# Redesigning an antibody against a Clostridium transcriptional regulator

The target was a Clostridium transcriptional regulator with an XRE-family HTH domain.

Target sequence: MRSNLVFARGEKSQQDVARDIGISQKTLSALERGYRNPSIDLMKKIQSYYQVSMITLFEDIFAF

Starting antibody Fv, with heavy (HC) and light (LC) chains each numbered sequentially: VH: EVQLVQSGAEVKKPGESLKISCKGSGYTFTSYSIGWVRQMPGKGLEWMGDIVPRNSRTYYSEKFKVQVTISADKSISTAYLQWSSLKASDTAMYYCARVNYWLNQGFDYWGQGTLVTVSS VL: DIVMTQTPLSLSVTPGQPASISCRSSQSLPIILSKIFLHWYLQKPGQSPQLLIYELSNRFEGVPDRFSGSGSGTDFTLKISRVEAEDVGVYYCMQSLRRPPTFGQGTKVEIK

Structure prediction before any mutation:
């Protein structure tokens, strides 16, 4: 579970956020649960959408 | 020129409410987060939380998340820090500062500070 | 939380002499996307903090080249090659790698 990514979505539905970003709801769900890793380009879209650094949103990918 | 202008100093009694402000200018307000930093008299700097003004998502330090509310009104380029019931231990200088979310570079521009004094 | 520890906490310097401030993090601050998320601030007497050095070693606009930052892992250093009277104040390191961002306790620099 990528808790920072889930928290950034807040009260918005996965379906609404996925539509705004240009991905499927299934893809967003998998990203939030940590079952899939996004491309760098997708991380950039998500960081711009939420205005939160992709390092914060995807801490496990950038884990030390 | 980027500026963050904070509301003036406050002298309050325990139990009173307070809302202080931070107005940004010289940049696109909704493109940056605003953070709040406390400095107790003679002490160092403590991050309290930040807000993303575009969508009002707020992030709190565990220490402060029950004690204060952070909000913003993007239509007037202003962020707020508020207490529902002040304590004497809330006596401090409070700074707002801008955060560049693209680079995670910390706080690049700071307000002048708001001194809050809470005493009986 | 990542704890940032500064040494010394106070420093008295003759004008024109060098000064060095150490900052140690409780966890490694690795290179990520070619950056280290360690920053330095100066709070001059009676003023708000101001950014000096961002991402380990980059001087912010208007910061004189006598200020430099370096380090890796858990050990970081701010150097002032020739201290001037305008450099007095409290210096803070800060990490922004993980929330919460955390500051060192500060190093007060005074002129002898």
């Amino acid at each position: 579970m990528r808790s920072n990514l889930v928290f950034a979505r807040g009260e918005k539905s996965q379906q609404d956020v996925a539509r705004d970003i240009g991905i499927s709801q299934k893809t967003l769900s998998a990203l939030e649960r940590g079952y899939r890793n996004p491309s760098i380009d997708l991380m950039k879209k998500i960081q711009s959408y939420y205005q939160v650094s992709m390092i914060t949103l995807f801490e496990d990918i950038f884990a030390f | 020129e980027v500026q963050l202008v904070q509301s003036g100093a406050e002298v309050k009694k325990p139990g009173e409410s307070l809302k202080i402000s931070c107005k940004g200018s010289g940049y696109t307000f909704t493109s940056y987060s605003i953070g709040w930093v406390r400095q107790m008299p003679g002490k160092g700097l403590e991050w309290m939380g930040d807000i993303v003004p575009r969508n009002s998502r707020t992030y709190y330090s565990e220490k402060f998340k029950v004690q204060v509310t952070i909000s913003a009104d993007k239509s007037i380029s202003t962020a707020y820090l508020q207490w529902s019931s002040l304590k004497a231990s809330d006596t401090a200088m409070y700074y707002c500062a801008r955060v560049n979310y693209w680079l995670n570079q910390g706080f690049d521009y700071w307000g002048q500070g708001t001194l809050v004094t809470v005493s009986s | 939380d990542i704890v940032m520890t500064q040494t010394p906490l106070s420093l008295s310097v003759t004008p024109g002499q060098p000064a060095s401030i150490s900052c140690r993090s409780s966890q490694s601050l690795p290179i990520i996307l070619s950056k280290i998320f360690l920053h330095w601030y100066l709070q001059k007497p009676g003023q708000s903090p101001q950014l000096l050095i961002y991402e380990l070693s980059n001087r912010f606009e208007g910061v004189p080249d006598r200020f430099s930052g370096s380090g890796s892992g858990t050990d970081f250093t701010l150097k002032i090659s020739r201290v001037e009277a305008e450099d007095v104040g409290v210096y803070y390191c800060m990490q922004s790698l993980r929330r919460p961002p955390t500051f060192g306790q500060g190093t007060k620099v005074e002129i002898k």

All structures and binding outcomes here were computed, not measured.

## Candidate 1: LC I32V and LC F37W

LC I32 originally rested against target I55, F62 and F64, and LC F37 against I55. Replacing them with valine and tryptophan impaired predicted binding. No reliable pose emerged, so contacts could not explain the loss or separate the two replacements.

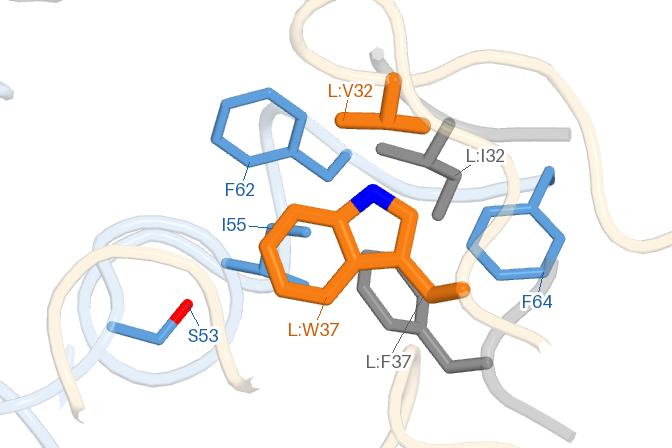
LC I32V and LC F37W near target S53, I55, F62 and F64, with old side chains gray, new ones orange and target residues blue. Dashes in these pictures mark polar contacts in a single prediction; only those that persist from model to model count as bonds in the text.

## Candidate 2: HC R57K and HC Y101R

HC R57 touched target F7 and hydrogen-bonded to its backbone, while HC Y101 lay against target Q47, Q51 and V52. Next to the baseline, the best design so far, this variant was predicted to bind far worse. Its pose was uncertain. Trading an aromatic ring for a flexible, charged chain may have spoiled the packing, though HC R57K could also have contributed.

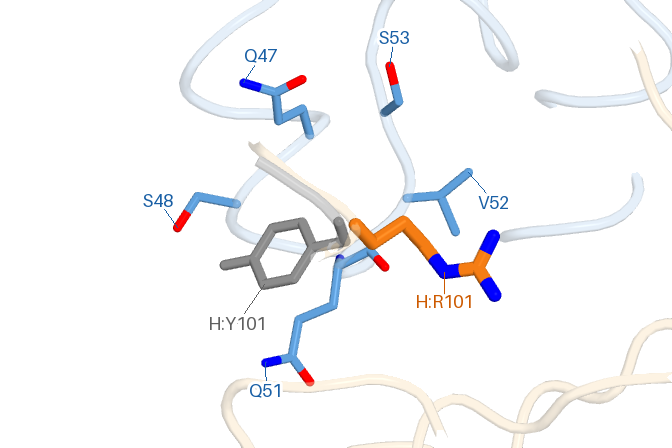
HC Y101R laid onto the earlier pose, near target Q47, S48, Q51, V52 and S53.

## Candidate 3: HC Y59G and LC R98Y

HC Y59 contacted target F7 and V52, and LC R98 contacted target F64. The replacements reduced predicted affinity. The antibody adopted a different pose, with the glycine only grazing F7 and the new tyrosine meeting target E59. Losing the HC Y59 ring plausibly removed a support.

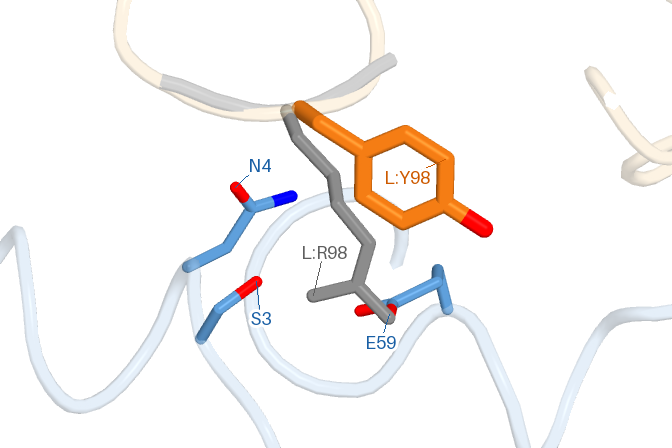
LC R98Y near target S3, N4 and E59, with the old binder laid onto the new pose.

## Candidate 4: HC S33A and HC R54L

HC S33 only brushed target Q51, whereas HC R54 leaned on it and hydrogen-bonded to the backbone of target S48 and Y49. Modelling indicated severely impaired binding for this pair. No dependable pose was found. Neither new side chain can form hydrogen bonds, a possible handicap beside this polar patch.

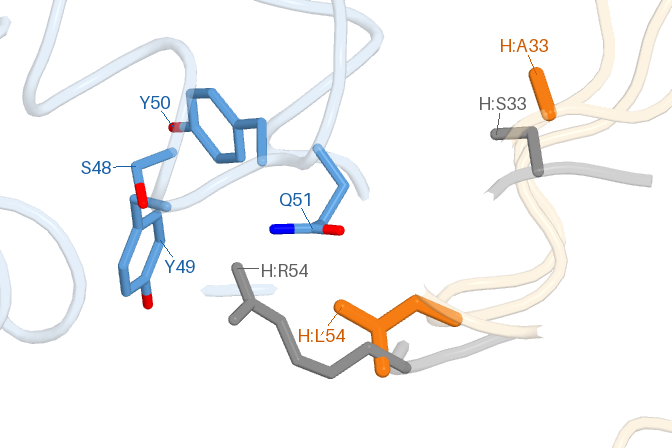
HC R54L and HC S33A near target S48, Y49, Y50 and Q51.

## Candidate 5: HC Y101N

The HC Y101 ring, lying against target Q47, Q51 and V52, gave way to a small amide. Compared with the baseline, the variant was expected to bind far worse. It could not be placed with confidence, but this lone replacement suggested that the ring's broad packing surface mattered.

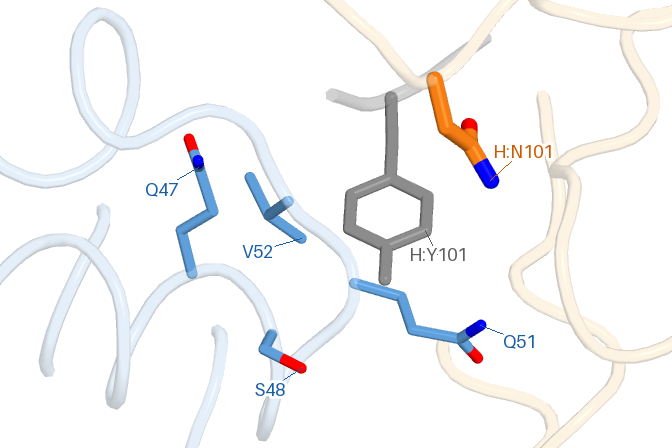
HC Y101N laid onto the earlier pose, near target Q47, S48, Q51 and V52.

## Candidate 6: LC K35L

LC K35, in the CDR-L1 loop, had no consistent contact with the target. Replacing it with leucine enhanced predicted affinity, and this design became the baseline.

The leucine nestled against target I40, M54 and F62, a hydrophobic patch that probably suited it better than a charged lysine. The pose also shifted. HC S33 and the HC Y32 backbone gained hydrogen bonds to target Q51, as did the HC Y101 backbone to target Q47. HC T30 lost its bond to Q51, and HC R54 lost its bond to target S48 and its packing against Q51.

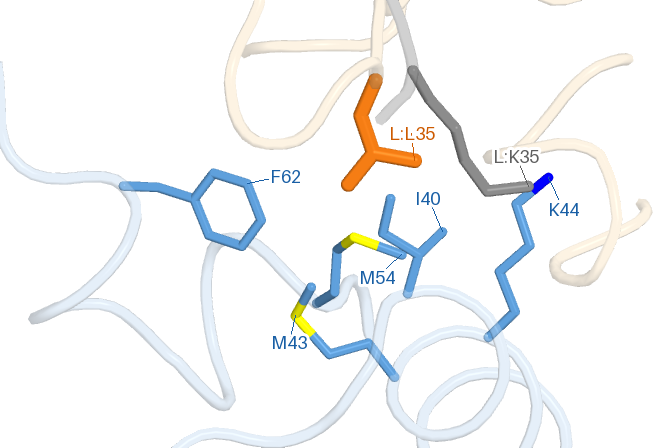
LC K35L near target I40, M43, K44, M54 and F62, with the old binder laid onto the new pose.

## Candidate 7: HC Y101F and LC L35Q

HC Y101 now covered target Q47, S48 and Q51 through S53, with its hydroxyl bonded to the Q51 backbone. LC L35 occupied the hydrophobic patch. The model returned impaired binding for these replacements.

In a shifted pose, phenylalanine kept part of the packing but no hydrogen bonds, and glutamine found no stable partner. Either the missing hydroxyl or the vacated patch could have been responsible.

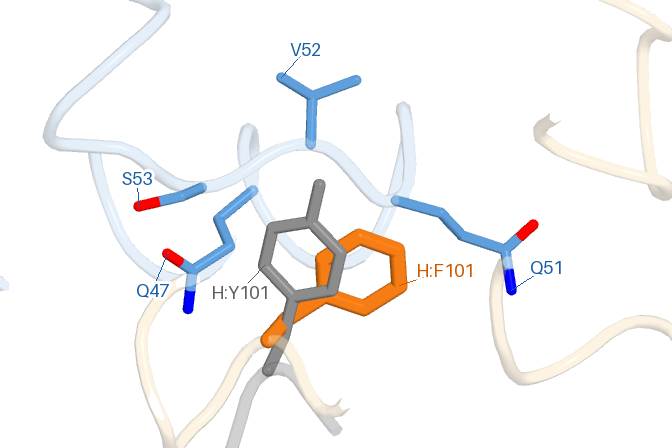
HC Y101F near target Q47, Q51, V52 and S53, with the old binder laid onto the new pose.

## Candidate 8: HC V52Q and LC F37Y

HC V52 touched target Q51, and LC F37 sat against target M54 and I55. Relative to the baseline, predicted binding was far worse. There was no trustworthy pose to inspect. Glutamine may have crowded Q51, or the tyrosine hydroxyl may have been ill suited to its nonpolar neighbors.

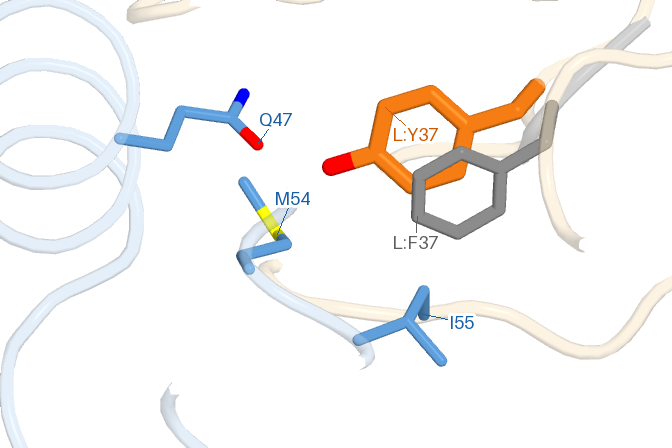
LC F37Y laid onto the earlier pose, near target Q47, M54 and I55.

## Candidate 9: HC Q105I and LC L35K

HC Q105 rested on target S53, and LC L35 on target I40, M54 and F62. Introducing isoleucine and restoring lysine lowered computed affinity. Neither held a lasting contact, and the pose shifted, regaining some starting contacts while losing hydrogen bonds to target Q51. This fitted the idea that the leucine anchored the newer pose.

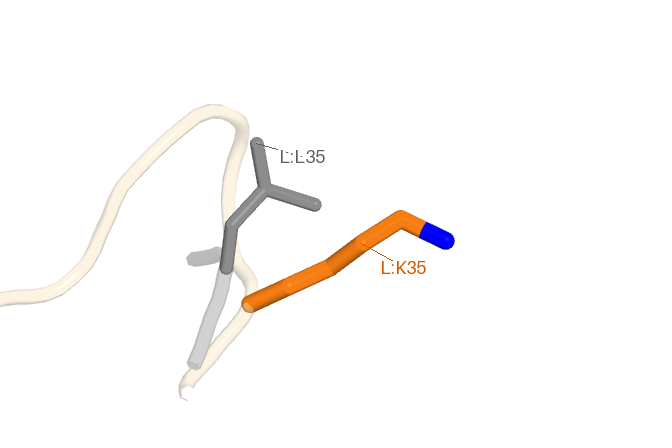
LC L35K, with the old binder laid onto the new pose and no target residue close enough to draw.

## Candidate 10: HC S31R and HC Q105Y

HC S31 skimmed target S48 and Q51, while HC Q105 contacted target S53. Modelled binding was essentially unaltered, and the baseline was kept. The arginine remained peripheral, the tyrosine made no persistent contact, and HC R54 lost hydrogen bonds to target Y49 and Q51. Both replaced positions therefore seemed fairly tolerant, unless their effects cancelled.

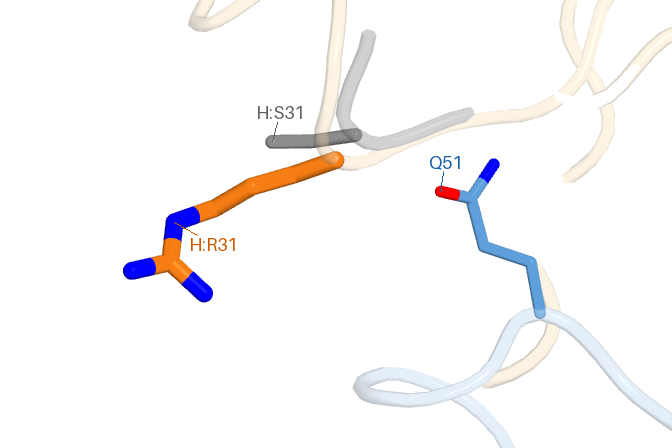
HC S31R near target Q51.

## Candidate 11: HC S33T and HC W102Y

HC S33 hydrogen-bonded to target Q51. HC W102, in CDR-H3, lay along target K44 and K45 and bonded through its backbone to K44 and S48. The variant was predicted to bind better than the baseline, and both replacements were carried forward.

Threonine held Q51 through both backbone and side chain. Tyrosine gave up the backbone bonds but kept the lysine packing and added a hydrogen bond to target D41. Other bonds around Q51 were reshuffled. Either new residue could have supplied the gain.

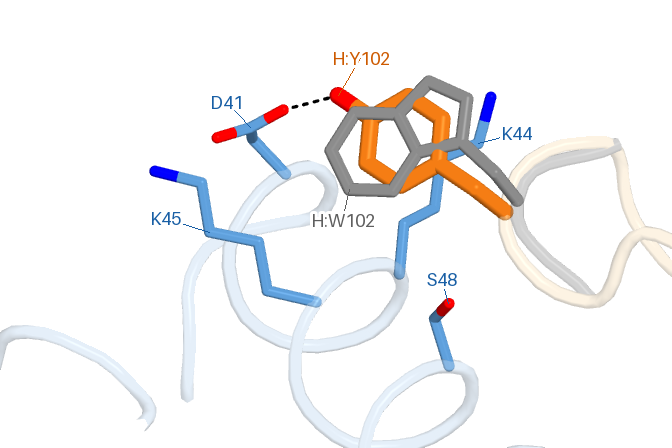
HC W102Y near target D41, K44, K45 and S48.

## Candidate 12: HC N104D and LC L35E

HC N104 hydrogen-bonded to target Q47, and LC L35 still covered target I40, M54 and F62. The acidic replacements sharply reduced expected affinity. No convincing pose resulted. Burying glutamate in a hydrophobic patch would probably be costly, and aspartate lacks asparagine's side-chain hydrogen-bond donor.

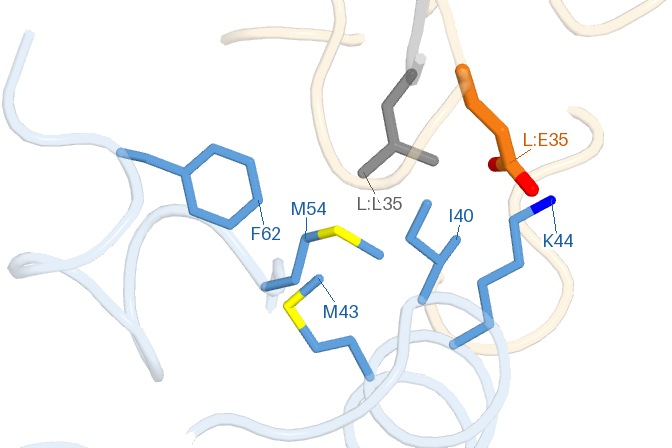
LC L35E laid onto the earlier pose, near target I40, M43, K44, M54 and F62.

## Candidate 13: LC L33V and LC L35V

Both leucines touched target I40, with LC L35 also reaching M54 and F62. The prediction for two valines was greatly impaired binding. The pose was unresolved. Valine is nonpolar but shorter and branched nearer the backbone, so reach or loop shape probably mattered at one or both positions.

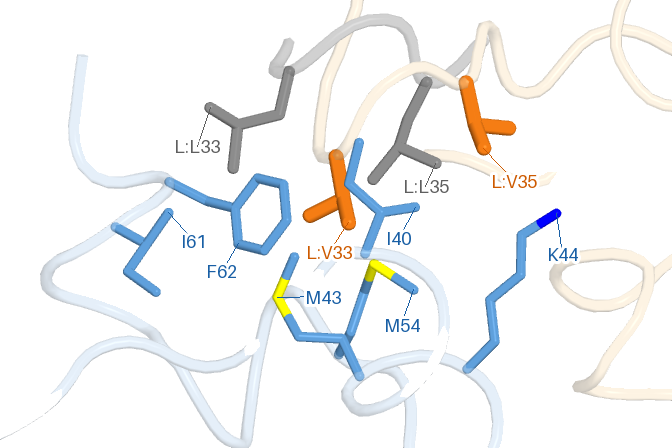
LC L33V and LC L35V laid onto the earlier pose, near target I40, M43, K44, M54, I61 and F62.

## Candidate 14: HC V52N and LC F37W

HC V52 sat against target Q51, and LC F37 against target M54 and I55. Set beside the baseline, this variant bound better in the model, and it became the new baseline.

Asparagine kept the Q51 packing and added a hydrogen bond, while tryptophan extended the nonpolar contact to target F62. HC T30 and HC Y101 regained bonds to Q51, although HC R54 came near the similarly charged target K12. LC F37W had also been in the unsuccessful candidate 1, so the accompanying replacement or the changed background probably made the difference.

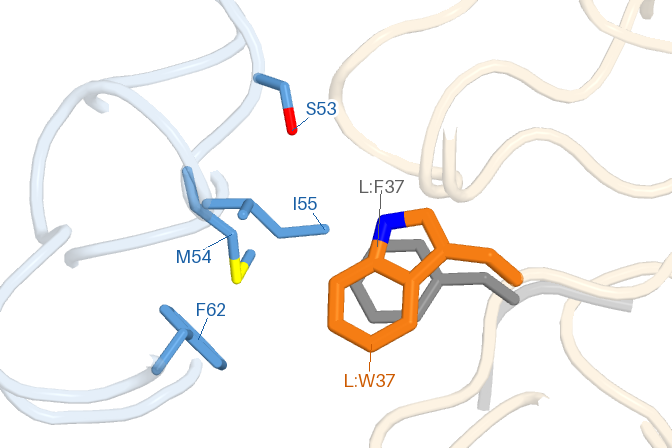
LC F37W near target S53, M54, I55 and F62.

## Candidate 15: HC Y101T and LC I32Y

HC Y101 spanned target Q47, S48 and Q51 through S53, and LC I32 touched target F62 and F64. These replacements cut predicted affinity steeply. The pose shifted, and threonine lost V52, S53 and the bond to the Q51 backbone, while the new tyrosine met target I40 and F62. Losing the HC Y101 ring was a likely cause, as in candidate 5, though LC I32Y may have shared the blame.

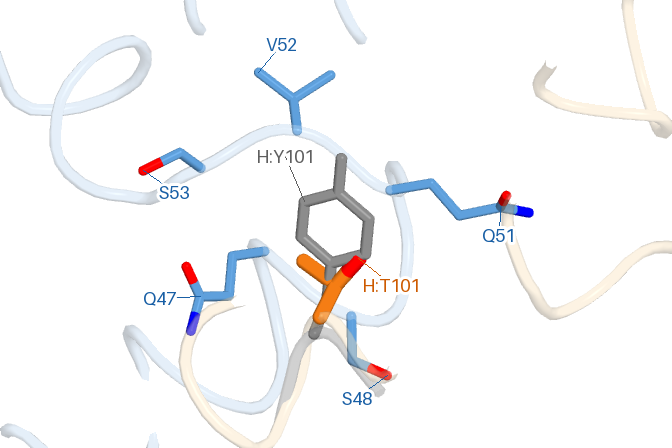
HC Y101T near target Q47, S48, Q51, V52 and S53.

## What this target wants from a binder

Candidate 14 was the best design, carrying HC S33T, V52N and W102Y with LC K35L and F37W. It was predicted to bind far better than the start, with a confidently modelled interface.

Final sequence: VH: EVQLVQSGAEVKKPGESLKISCKGSGYTFTSYTIGWVRQMPGKGLEWMGDINPRNSRTYYSEKFKVQVTISADKSISTAYLQWSSLKASDTAMYYCARVNYYLNQGFDYWGQGTLVTVSS VL: DIVMTQTPLSLSVTPGQPASISCRSSQSLPIILSLIWLHWYLQKPGQSPQLLIYELSNRFEGVPDRFSGSGSGTDFTLKISRVEAEDVGVYYCMQSLRRPPTFGQGTKVEIK

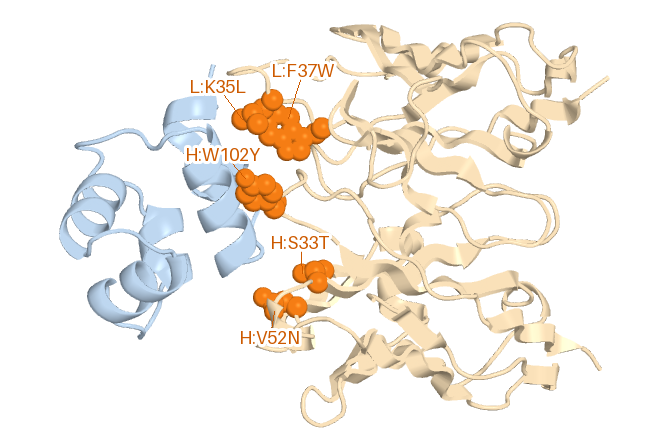
The final complex, with the target pale blue, the binder pale orange and side chains that differ from the start as orange spheres.

The predictions favored nonpolar side chains with enough reach to cover target I40, M54, I55, F62 and F64. Leucine at LC 35 had the clearest support, being the only improvement made alone. LC I32, L33 and W37 helped cover the same patch.

Around target Q47 and Q51, they favored tyrosine at HC 101, which combined broad packing with hydrogen bonding, and compact, neutral polar residues such as HC T33, N52 and N104. Nearby, HC Y102 bonded to target D41, and LC E55 formed a salt bridge with target K44. Apart from LC L35 and HC Y101, individual contributions were not isolated.

The predictions argued against charged or polar residues at LC 35 and against losing the ring at HC 101. Paired replacements also counselled against shortening the CDR-L1 leucines or removing hydrogen-bonding side chains beside target Q51.